The starting design is a nanobody (VHH) of 117 residues, and its target is a viral endolysin. All three of its binding loops (CDR1, CDR2 and CDR3) rest against a mostly helical face of the target.

Target sequence: MTALKNTVMAAVAAAGLTGAFTLVDRFEWTGKETRTYVDPVGVATICRGHTGPLTKKGSATLAECDDATLKDLLTAQKVVRSCTTVPMTPGEMNAWTSFAFNVGPGRAGVKDGFCRLKNGRIPTHIAYIESHQPVKACGMLMSWTMPGTSVHSGLKKRREAEMALCLSDLR

Starting design: QVQLVESGGGLVQSGDSLRLSCTASGRSSSFLLMGWYRQAPGKRRELVADIAWSGSTNYADSVKGRFTISRDNTKDTVYLQMNSLKPEDTAVYYCNALGSRDLEFYWGKGTQVTVSS

Backbone model:
């Protein structure tokens, strides 16, 4: 257990994803998701929002949850890199990876996300990133809070934490 | 134009407390993030603390437990309560804010804090 935990966290650090992992741990974790549950829309879920094969085990150790989270973060980082070309600071990469972990890549006609909006257009934060305006891009995280819904206050706090991380290396 | 005006700096002895204030004036009245940075001679500017609109805070490790940041959104003012000051806290302290509409950083001119042993 301890050896696996240390190996996972070493891999998180080696990938430069400690900031993203910290945010996901803070905002996706209530301490009781080590058993598989069905979310409100019928999706089998475990740990920090993981919907992959680990859900079929019925329960997971904390170390298995950390490993699943690392794999999901690596997927989210690939999403960030797939639709951006401008180099990012560590704070930007971690913040956008945490964001992409939460909202996904997006898809035209389906849902808004990091790379694409439901209406098919490129999100404003991508336009700012790719035009070398990263401070403005970081500030656009505050447009992703779902005003008028029961989740708004929680999302607002999450986006504020992501924004602060995003800006942290841009002084 | 937005202006950030700091106050509360000065010369104090090790172990003393100081309270810094920074008030934004000008056209904009809404800031996504407000905070304090410091720069000692020959060193890079570093984050001390910041606070988001909702009250979420971050602190540098070197000041955790000794410094407290707060904000009054109705007055566009951010405060830094600095307790148990040490000589290594000696620096120029700069107020910083991110505008909600223009998404630009604003900086104050800074206020000197000097902590003698």
């Amino acid at each position: 257990m301890t050896a696996l935990k240390n190996t996972v966290m070493a891999a998180v650090a080696a990938a430069g994803l400690t900031g993203a992992f910290t945010l996901v741990d803070r905002f996706e974790w209530t301490g009781k998701e080590t058993r598989t549950y069905v979310d409100p829309v019928g999706v089998a879920t475990i740990c920090r929002g993981h919907t992959g094969p680990l859900t079929k085990k019925g329960s997971a150790t904390l170390a298995e949850c950390d490993d699943a989270t690392l794999k999901d973060l690596l997927t989210a980082q690939k999403v960030v890199r797939s639709c951006t070309t401008v180099p990012m600071t560590p704070g930007e990469m971690n913040a956008w990876t945490s964001f992409a972990f939460n909202v996904g890549p997006g898809r035209a006609g389906v849902k808004d996300g990091f790379c694409r909006l439901k209406n098919g257009r490129i999100p404003t934060h991508i336009a700012y990133i790719e035009s070398h305006q990263p401070v403005k891009a970081c500030g656009m995280l505050m447009s992703w809070t779902m005003p008028g819904t029961s989740v708004h206050s929680g999302l607002k706090k999450r986006r504020e934490a992501e924004m602060a991380l995003c800006l942290s290396d841009l002084r | 134009q937005v202006q950030l005006v700091e106050s509360g700096g000065g010369l104090v002895q090790s172990g003393d407390s100081l309270r810094l204030s920074c008030t934004a004036s000008g056209r904009s009245s809404s800031f996504l993030l407000m905070g304090w940075y410091r720069q000692a001679p020959g060193k890079r500017r570093e984050l001390v603390a910041d606070i988001a609109w909702s009250g979420s805070t971050n602190y540098a490790d070197s000041v955790k437990g000794r410094f407290t940041i707060s904000r009054d959104n109705t007055k566009d003012t951010v405060y830094l309560q600095m307790n148990s000051l040490k000589p290594e806290d000696t620096a120029v302290y700069y107020c910083n804010a991110l505008g909600s509409r223009d998404l630009e950083f604003y900086w104050g001119k800074g206020t000197q804090v000097t902590v003698s042993s």

Numbering runs sequentially along each chain and follows no antibody scheme. In CDR1, L32 lies against target M142 and M163. In CDR2, A52 touches target E160 and S54 hydrogen bonds to it. CDR3 gathers around target K136: D102 makes a backbone hydrogen bond to it, E104 forms a salt bridge, and L103 covers it along with target G139 and M140. Binder F105 meets target V135 and L167, and framework Y37 leans on target R171.

All structures and outcomes here are computed, and none has been measured in an experiment. Each step tests one substitution on the working design, meaning the best so far.

## Step 1: D50L

Problem: What happens when D50L replaces an aspartate in CDR2 with leucine?

Solution: Predicted affinity falls, and D50 stays. The aspartate only grazes target A164, and the leucine variant cannot be placed reliably on the target. So faint a contact does not explain the loss.

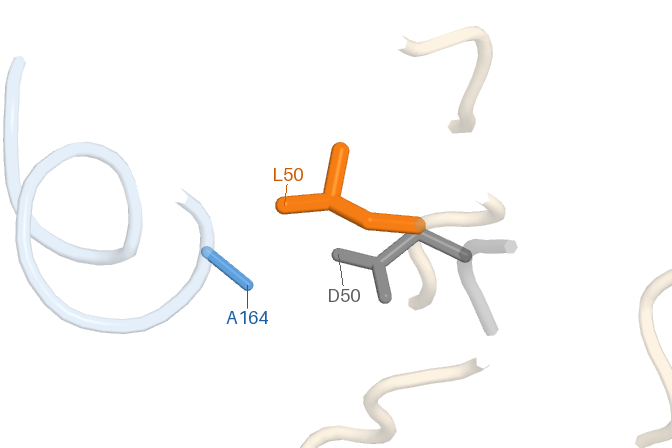
D50L beside target A164, with the old side chain in gray, the new one in orange and the target residue in blue. Here and below, any dashes link polar atoms that lie close in one sampled model; the text goes by what most predictions agree on, which may be fewer bonds.

## Step 2: L103E

Problem: L103E puts a negative charge into CDR3. How does the design fare?

Solution: The modelled interface deteriorates, so L103 is kept. Leucine rests on target K136, G139 and M140, while the variant has no dependable pose. Glutamate might pair with the lysine, but nonpolar coverage of this patch appears to matter more.

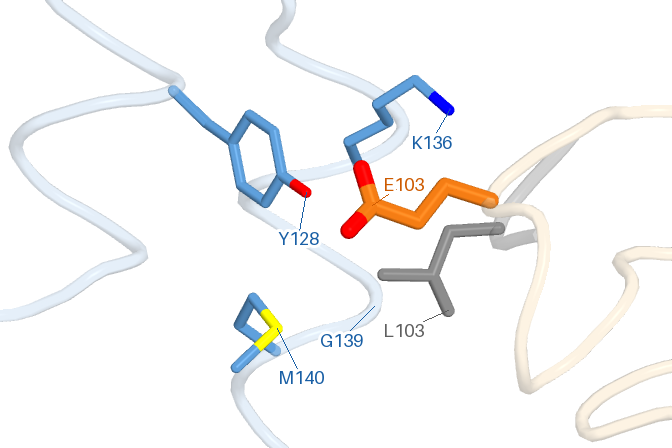
L103E laid onto the earlier pose, with target Y128, K136, G139 and M140.

## Step 3: F105I

Problem: What follows when F105I trades an aromatic ring in CDR3 for a branched aliphatic side chain?

Solution: The variant comes out behind in the prediction and is dropped. F105 lies against target V135 and L167, whereas isoleucine leaves the binding position uncertain. Both are hydrophobic, so the ring's reach or flat shape probably counts.

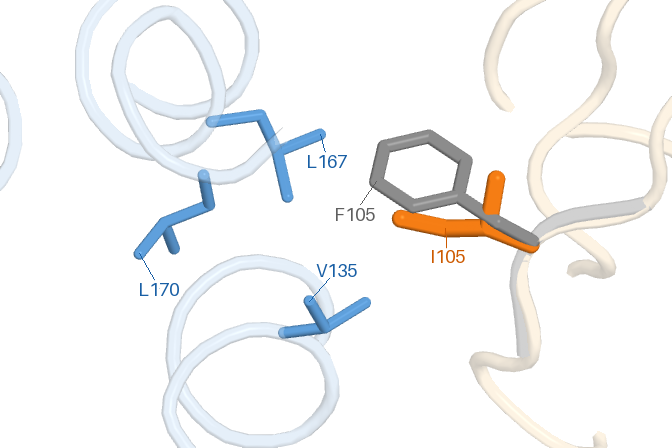
F105I overlaid on the earlier pose, near target V135, L167 and L170.

## Step 4: S54D

Problem: S54D turns a CDR2 serine into aspartate. Which way does the prediction move?

Solution: Predicted affinity falls, and serine remains. S54 hydrogen bonds to target E160, and no trustworthy complex emerges with aspartate. Exchanging a hydrogen bond donor for a second negative charge is the likely cost.

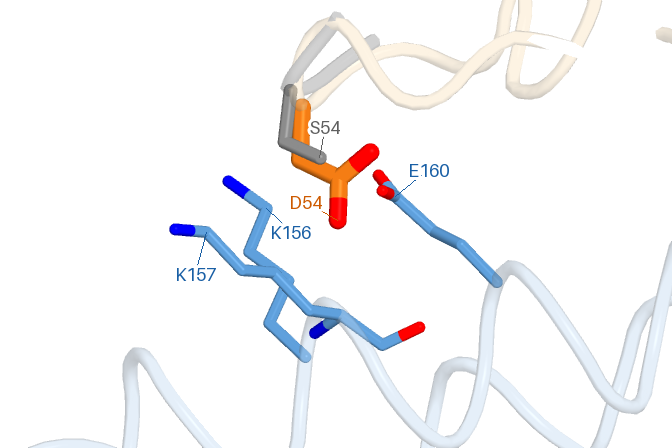
S54D placed on the earlier pose, with target K156, K157 and E160.

## Step 5: N58L

Problem: How does the design respond to N58L, which makes a polar CDR2 position hydrophobic?

Solution: The modelled interface improves, and N58L enters the working design. Asparagine hardly reaches target A164, but leucine packs against it. The alanine's methyl group offers no hydrogen bond, so a nonpolar neighbour plausibly suits it better.

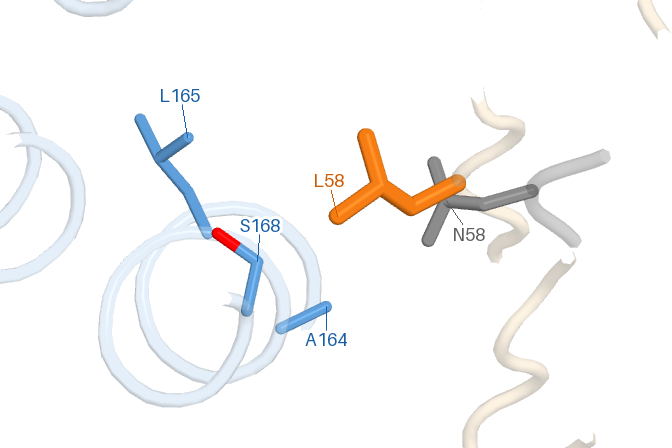
N58L with target A164, L165 and S168.

## Step 6: L32D

Problem: L32D brings a short acidic side chain into CDR1. What is the effect?

Solution: Predicted affinity falls steeply, so L32 stays. Leucine contacts target M142 and M163, and the aspartate variant finds no convincing placement. Methionines can do little to compensate a carboxylate for losing its surrounding water, which may account for the drop.

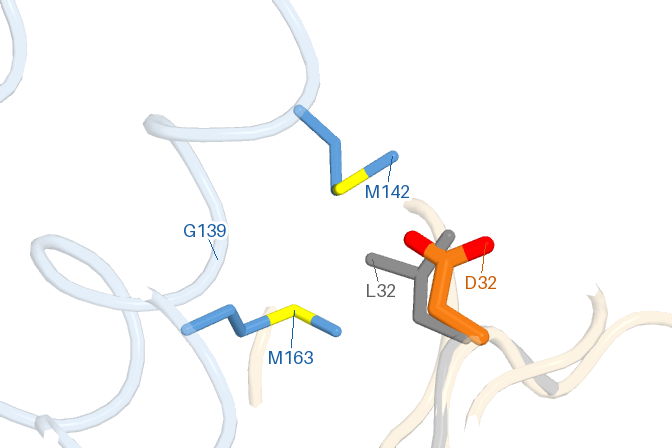
L32D laid onto the earlier pose, with target G139, M142 and M163.

## Step 7: S54N

Problem: What does S54N do, replacing the CDR2 hydroxyl with a neutral amide?

Solution: It comes out far behind in the prediction and is discarded. In the working design, S54 holds target E160 through both side-chain and backbone hydrogen bonds. With asparagine the pose is unresolved. An amide can also donate hydrogen bonds, so size or geometry seems to be the obstacle.

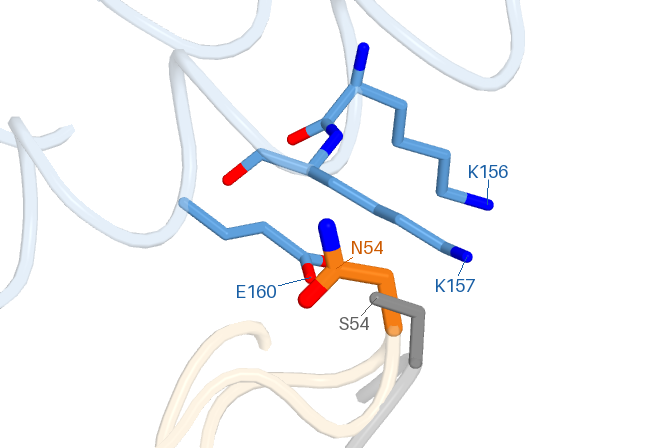
S54N overlaid on the earlier pose, near target K156, K157 and E160.

## Step 8: S54D

Problem: S54D returns, now with L58 in the same loop. How does it fare here?

Solution: The modelled interface deteriorates badly, and S54 is retained. Serine's hydrogen bonds to target E160 give way to a complex that cannot be modelled with confidence. L58 apparently does nothing to ease the pairing of two acids.

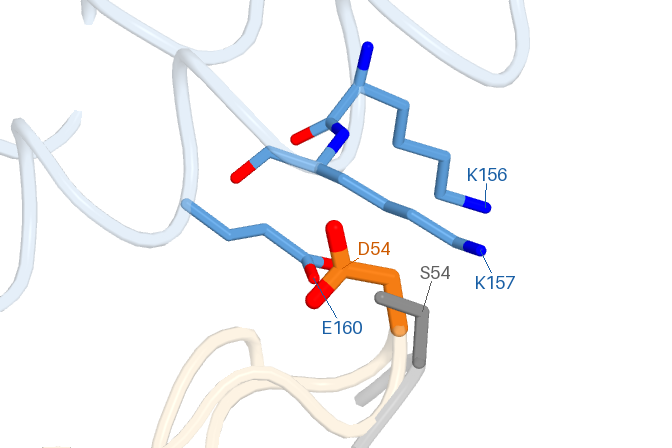
S54D placed on the pose of the L58 design, with target K156, K157 and E160.

## Step 9: E104R

Problem: What happens when E104R reverses a charge in CDR3?

Solution: There is a large fall in predicted affinity, so E104 stays. Glutamate lies against target K136 and forms a salt bridge with it, while the arginine variant has no reliable placement. The substitution presumably turns attraction into repulsion.

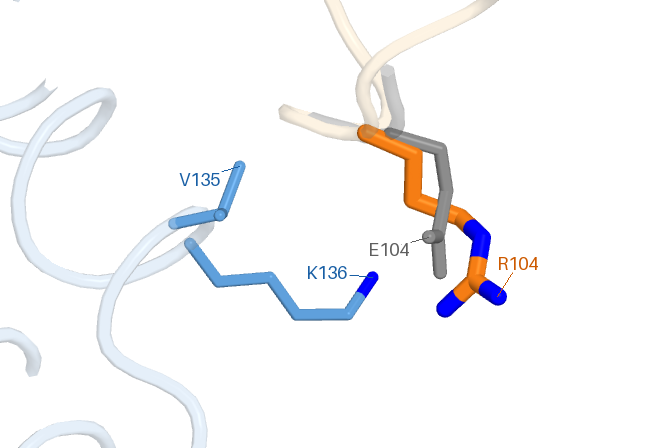
E104R laid onto the earlier pose, with target V135 and K136.

## Step 10: W53Q

Problem: W53Q exchanges a bulky CDR2 tryptophan for glutamine. What comes of it?

Solution: Predicted affinity rises sharply, and W53Q is carried forward. Both side chains merely brush target K156 and E160, so the contacts do not explain the gain. A flexible polar residue may simply sit more comfortably beside these charges than a large ring does.

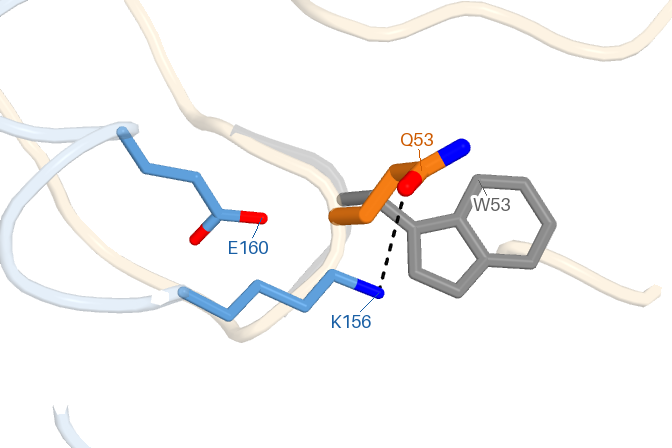
W53Q with target K156 and E160.

## Step 11: L32V

Problem: How does the design take L32V, which shortens a CDR1 side chain while keeping it nonpolar?

Solution: The variant comes out behind in the prediction, leaving L32 in place. Valine still contacts target M142 and M163, just as leucine does. With the partners unchanged, one can only infer that the longer leucine fits them more snugly.

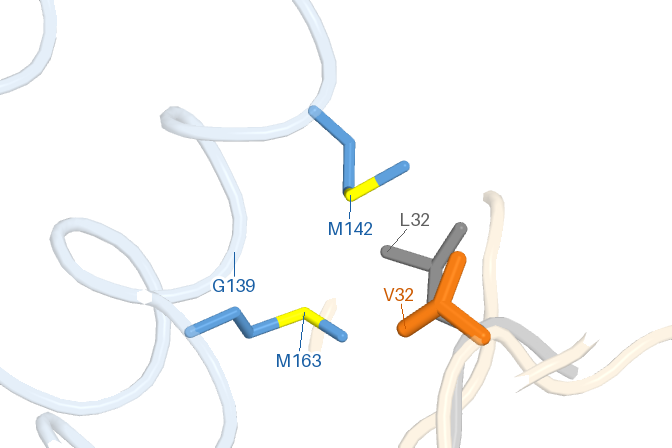
L32V with target G139, M142 and M163.

## Step 12: F105E

Problem: F105E swaps the CDR3 phenylalanine for an acid. Which way does this go?

Solution: The modelled interface deteriorates severely, and F105 is kept. The ring now touches target R171 as well as V135 and L167, while glutamate yields no credible pose. Any attraction to the arginine seems too little to replace the packing of a large hydrophobic ring.

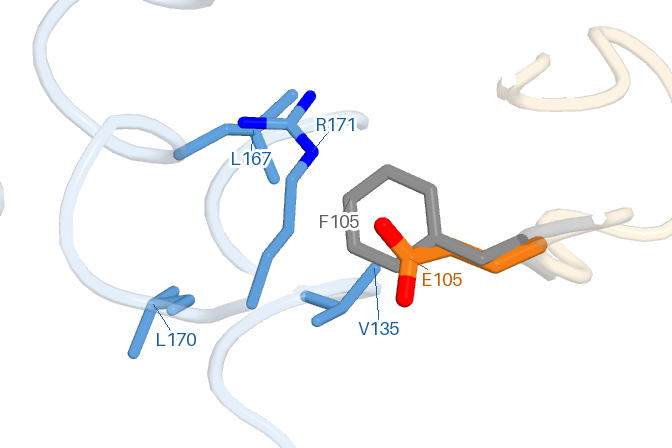
F105E overlaid on the earlier pose, near target V135, L167, L170 and R171.

## Step 13: L98A

Problem: What is the result of L98A, which trims a CDR3 leucine to a methyl group?

Solution: Predicted affinity falls a long way, so L98 remains. Leucine only skims target V135, G139, M163 and L167, yet with alanine the binder's position becomes uncertain. These light contacts hardly explain so large a loss. L98 may fill space between them or support the loop's shape.

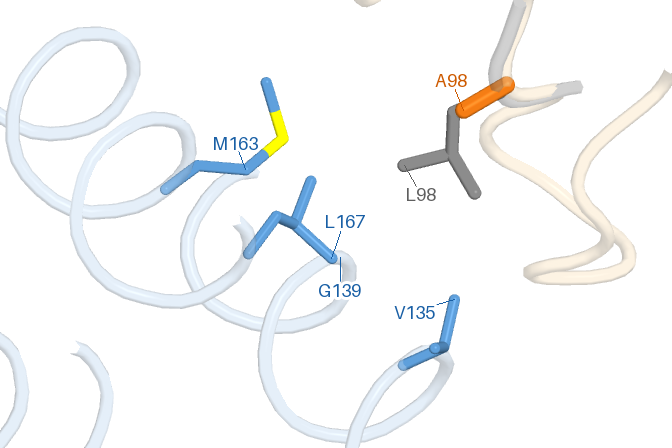
L98A placed on the earlier pose, with target V135, G139, M163 and L167.

## Step 14: L33I

Problem: L33I moves the branch point of a CDR1 side chain. What does the prediction make of it?

Solution: The modelled interface improves, and I33 joins the working design. Either residue contacts target M163 and A164, and the differences appear elsewhere. Binder Y37 gives up its packing and hydrogen bond with target R171 and bonds to the backbone of target L167. Binder N96 also loses its hydrogen bond to R171, binder L47 settles against target S168, and binder R44 brings a like charge near R171. This suggests a shift in seating that helps overall, though no single contact can take the credit.

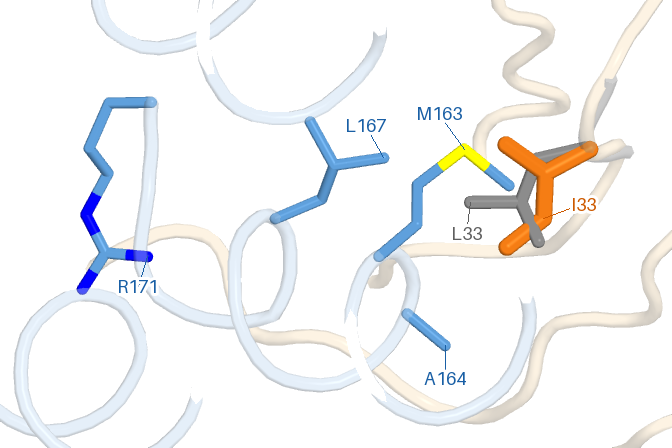
L33I with target M163, A164, L167 and R171.

## Step 15: S54E

Problem: What happens with S54E, which offers a longer, more flexible acid in CDR2?

Solution: It finishes far behind in the prediction and is set aside. Serine still hydrogen bonds to target E160, and the glutamate variant has no well-defined pose. Extra bulk and like-charge repulsion probably both contribute.

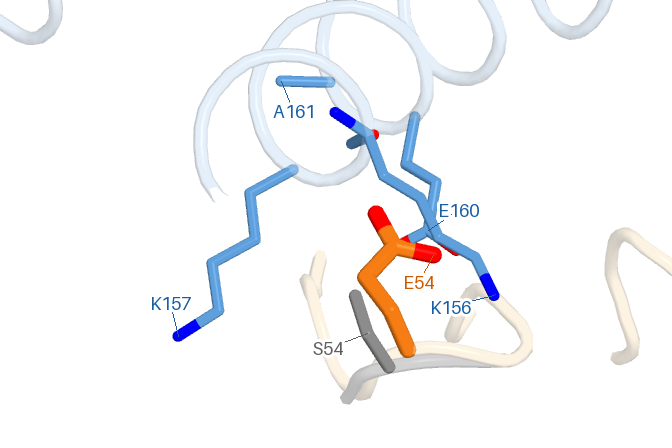
S54E laid onto the earlier pose, with target K156, K157, E160 and A161.

## Step 16: S54K

Problem: S54K puts a positive charge at the same position. How does that fare?

Solution: Predicted affinity falls heavily, and S54 stays. Lysine could in principle replace serine's hydrogen bonds to target E160 with a salt bridge, but no reliable complex results. Since acidic, neutral and basic replacements all lose, the site appears to need serine's small size and hydroxyl geometry.

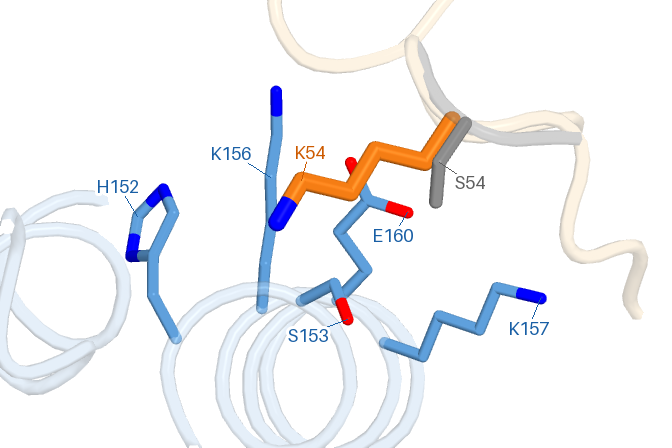
S54K overlaid on the earlier pose, near target H152, S153, K156, K157 and E160.

## Step 17: D50L

Problem: What does D50L do in CDR2 now that the working design carries L33I+W53Q+N58L?

Solution: It comes out ahead in the prediction and is adopted. Where aspartate scarcely meets target A164, leucine packs against it, and binder I33 gains contact with target L167. The same substitution loses in step 1, so its value depends on the surroundings. I33 and L58 also touch A164 and may form a nonpolar cluster with L50, but no variant isolates which earlier change matters.

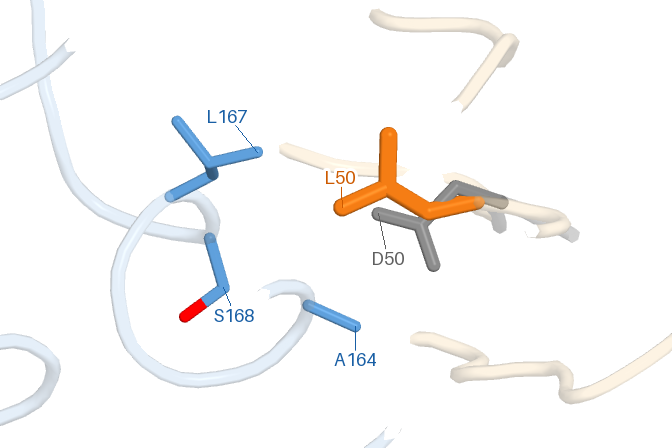
D50L with target A164, L167 and S168.

## The resulting design

The best design overall carries L33I+D50L+W53Q+N58L. It comes out far ahead of the start in the prediction, and its interface is modelled with confidence.

Final design: QVQLVESGGGLVQSGDSLRLSCTASGRSSSFLIMGWYRQAPGKRRELVALIAQSGSTLYADSVKGRFTISRDNTKDTVYLQMNSLKPEDTAVYYCNALGSRDLEFYWGKGTQVTVSS

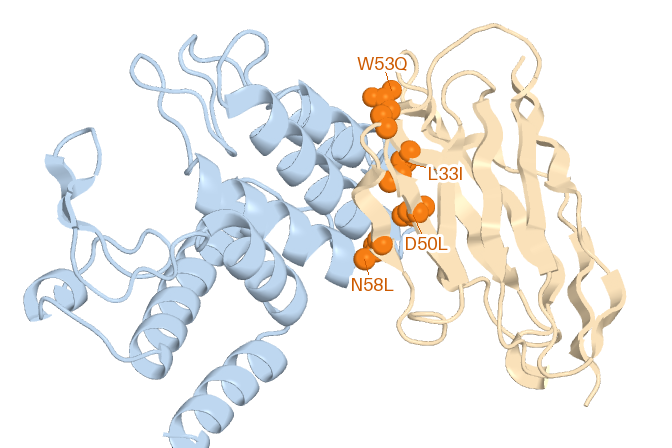
The whole final complex, with the target in pale blue, the binder in pale orange and the side chains that differ from the start as orange spheres.

## What this target wants

The predictions favor hydrophobic coverage of the target's helices. Binder L32 lies on target M142 and M163, while binder I33, L50 and L58 gather around target A164, with L50 helping only in the later background. In CDR3, they favor leucines at 98 and 103, and phenylalanine at 105 against target V135 and L167.

Polar contacts anchor this packing. Binder S54 and S56 hydrogen bond to target E160, with glutamine preferred to tryptophan at nearby binder position 53. Target K136 takes a salt bridge from binder E104 and a backbone hydrogen bond from binder D102.

On the binder, the predictions argue against acids at 32, 103 and 105, smaller side chains at 32, 98 and 105, a positive charge at 104, and larger replacements for serine at 54, whatever their charge.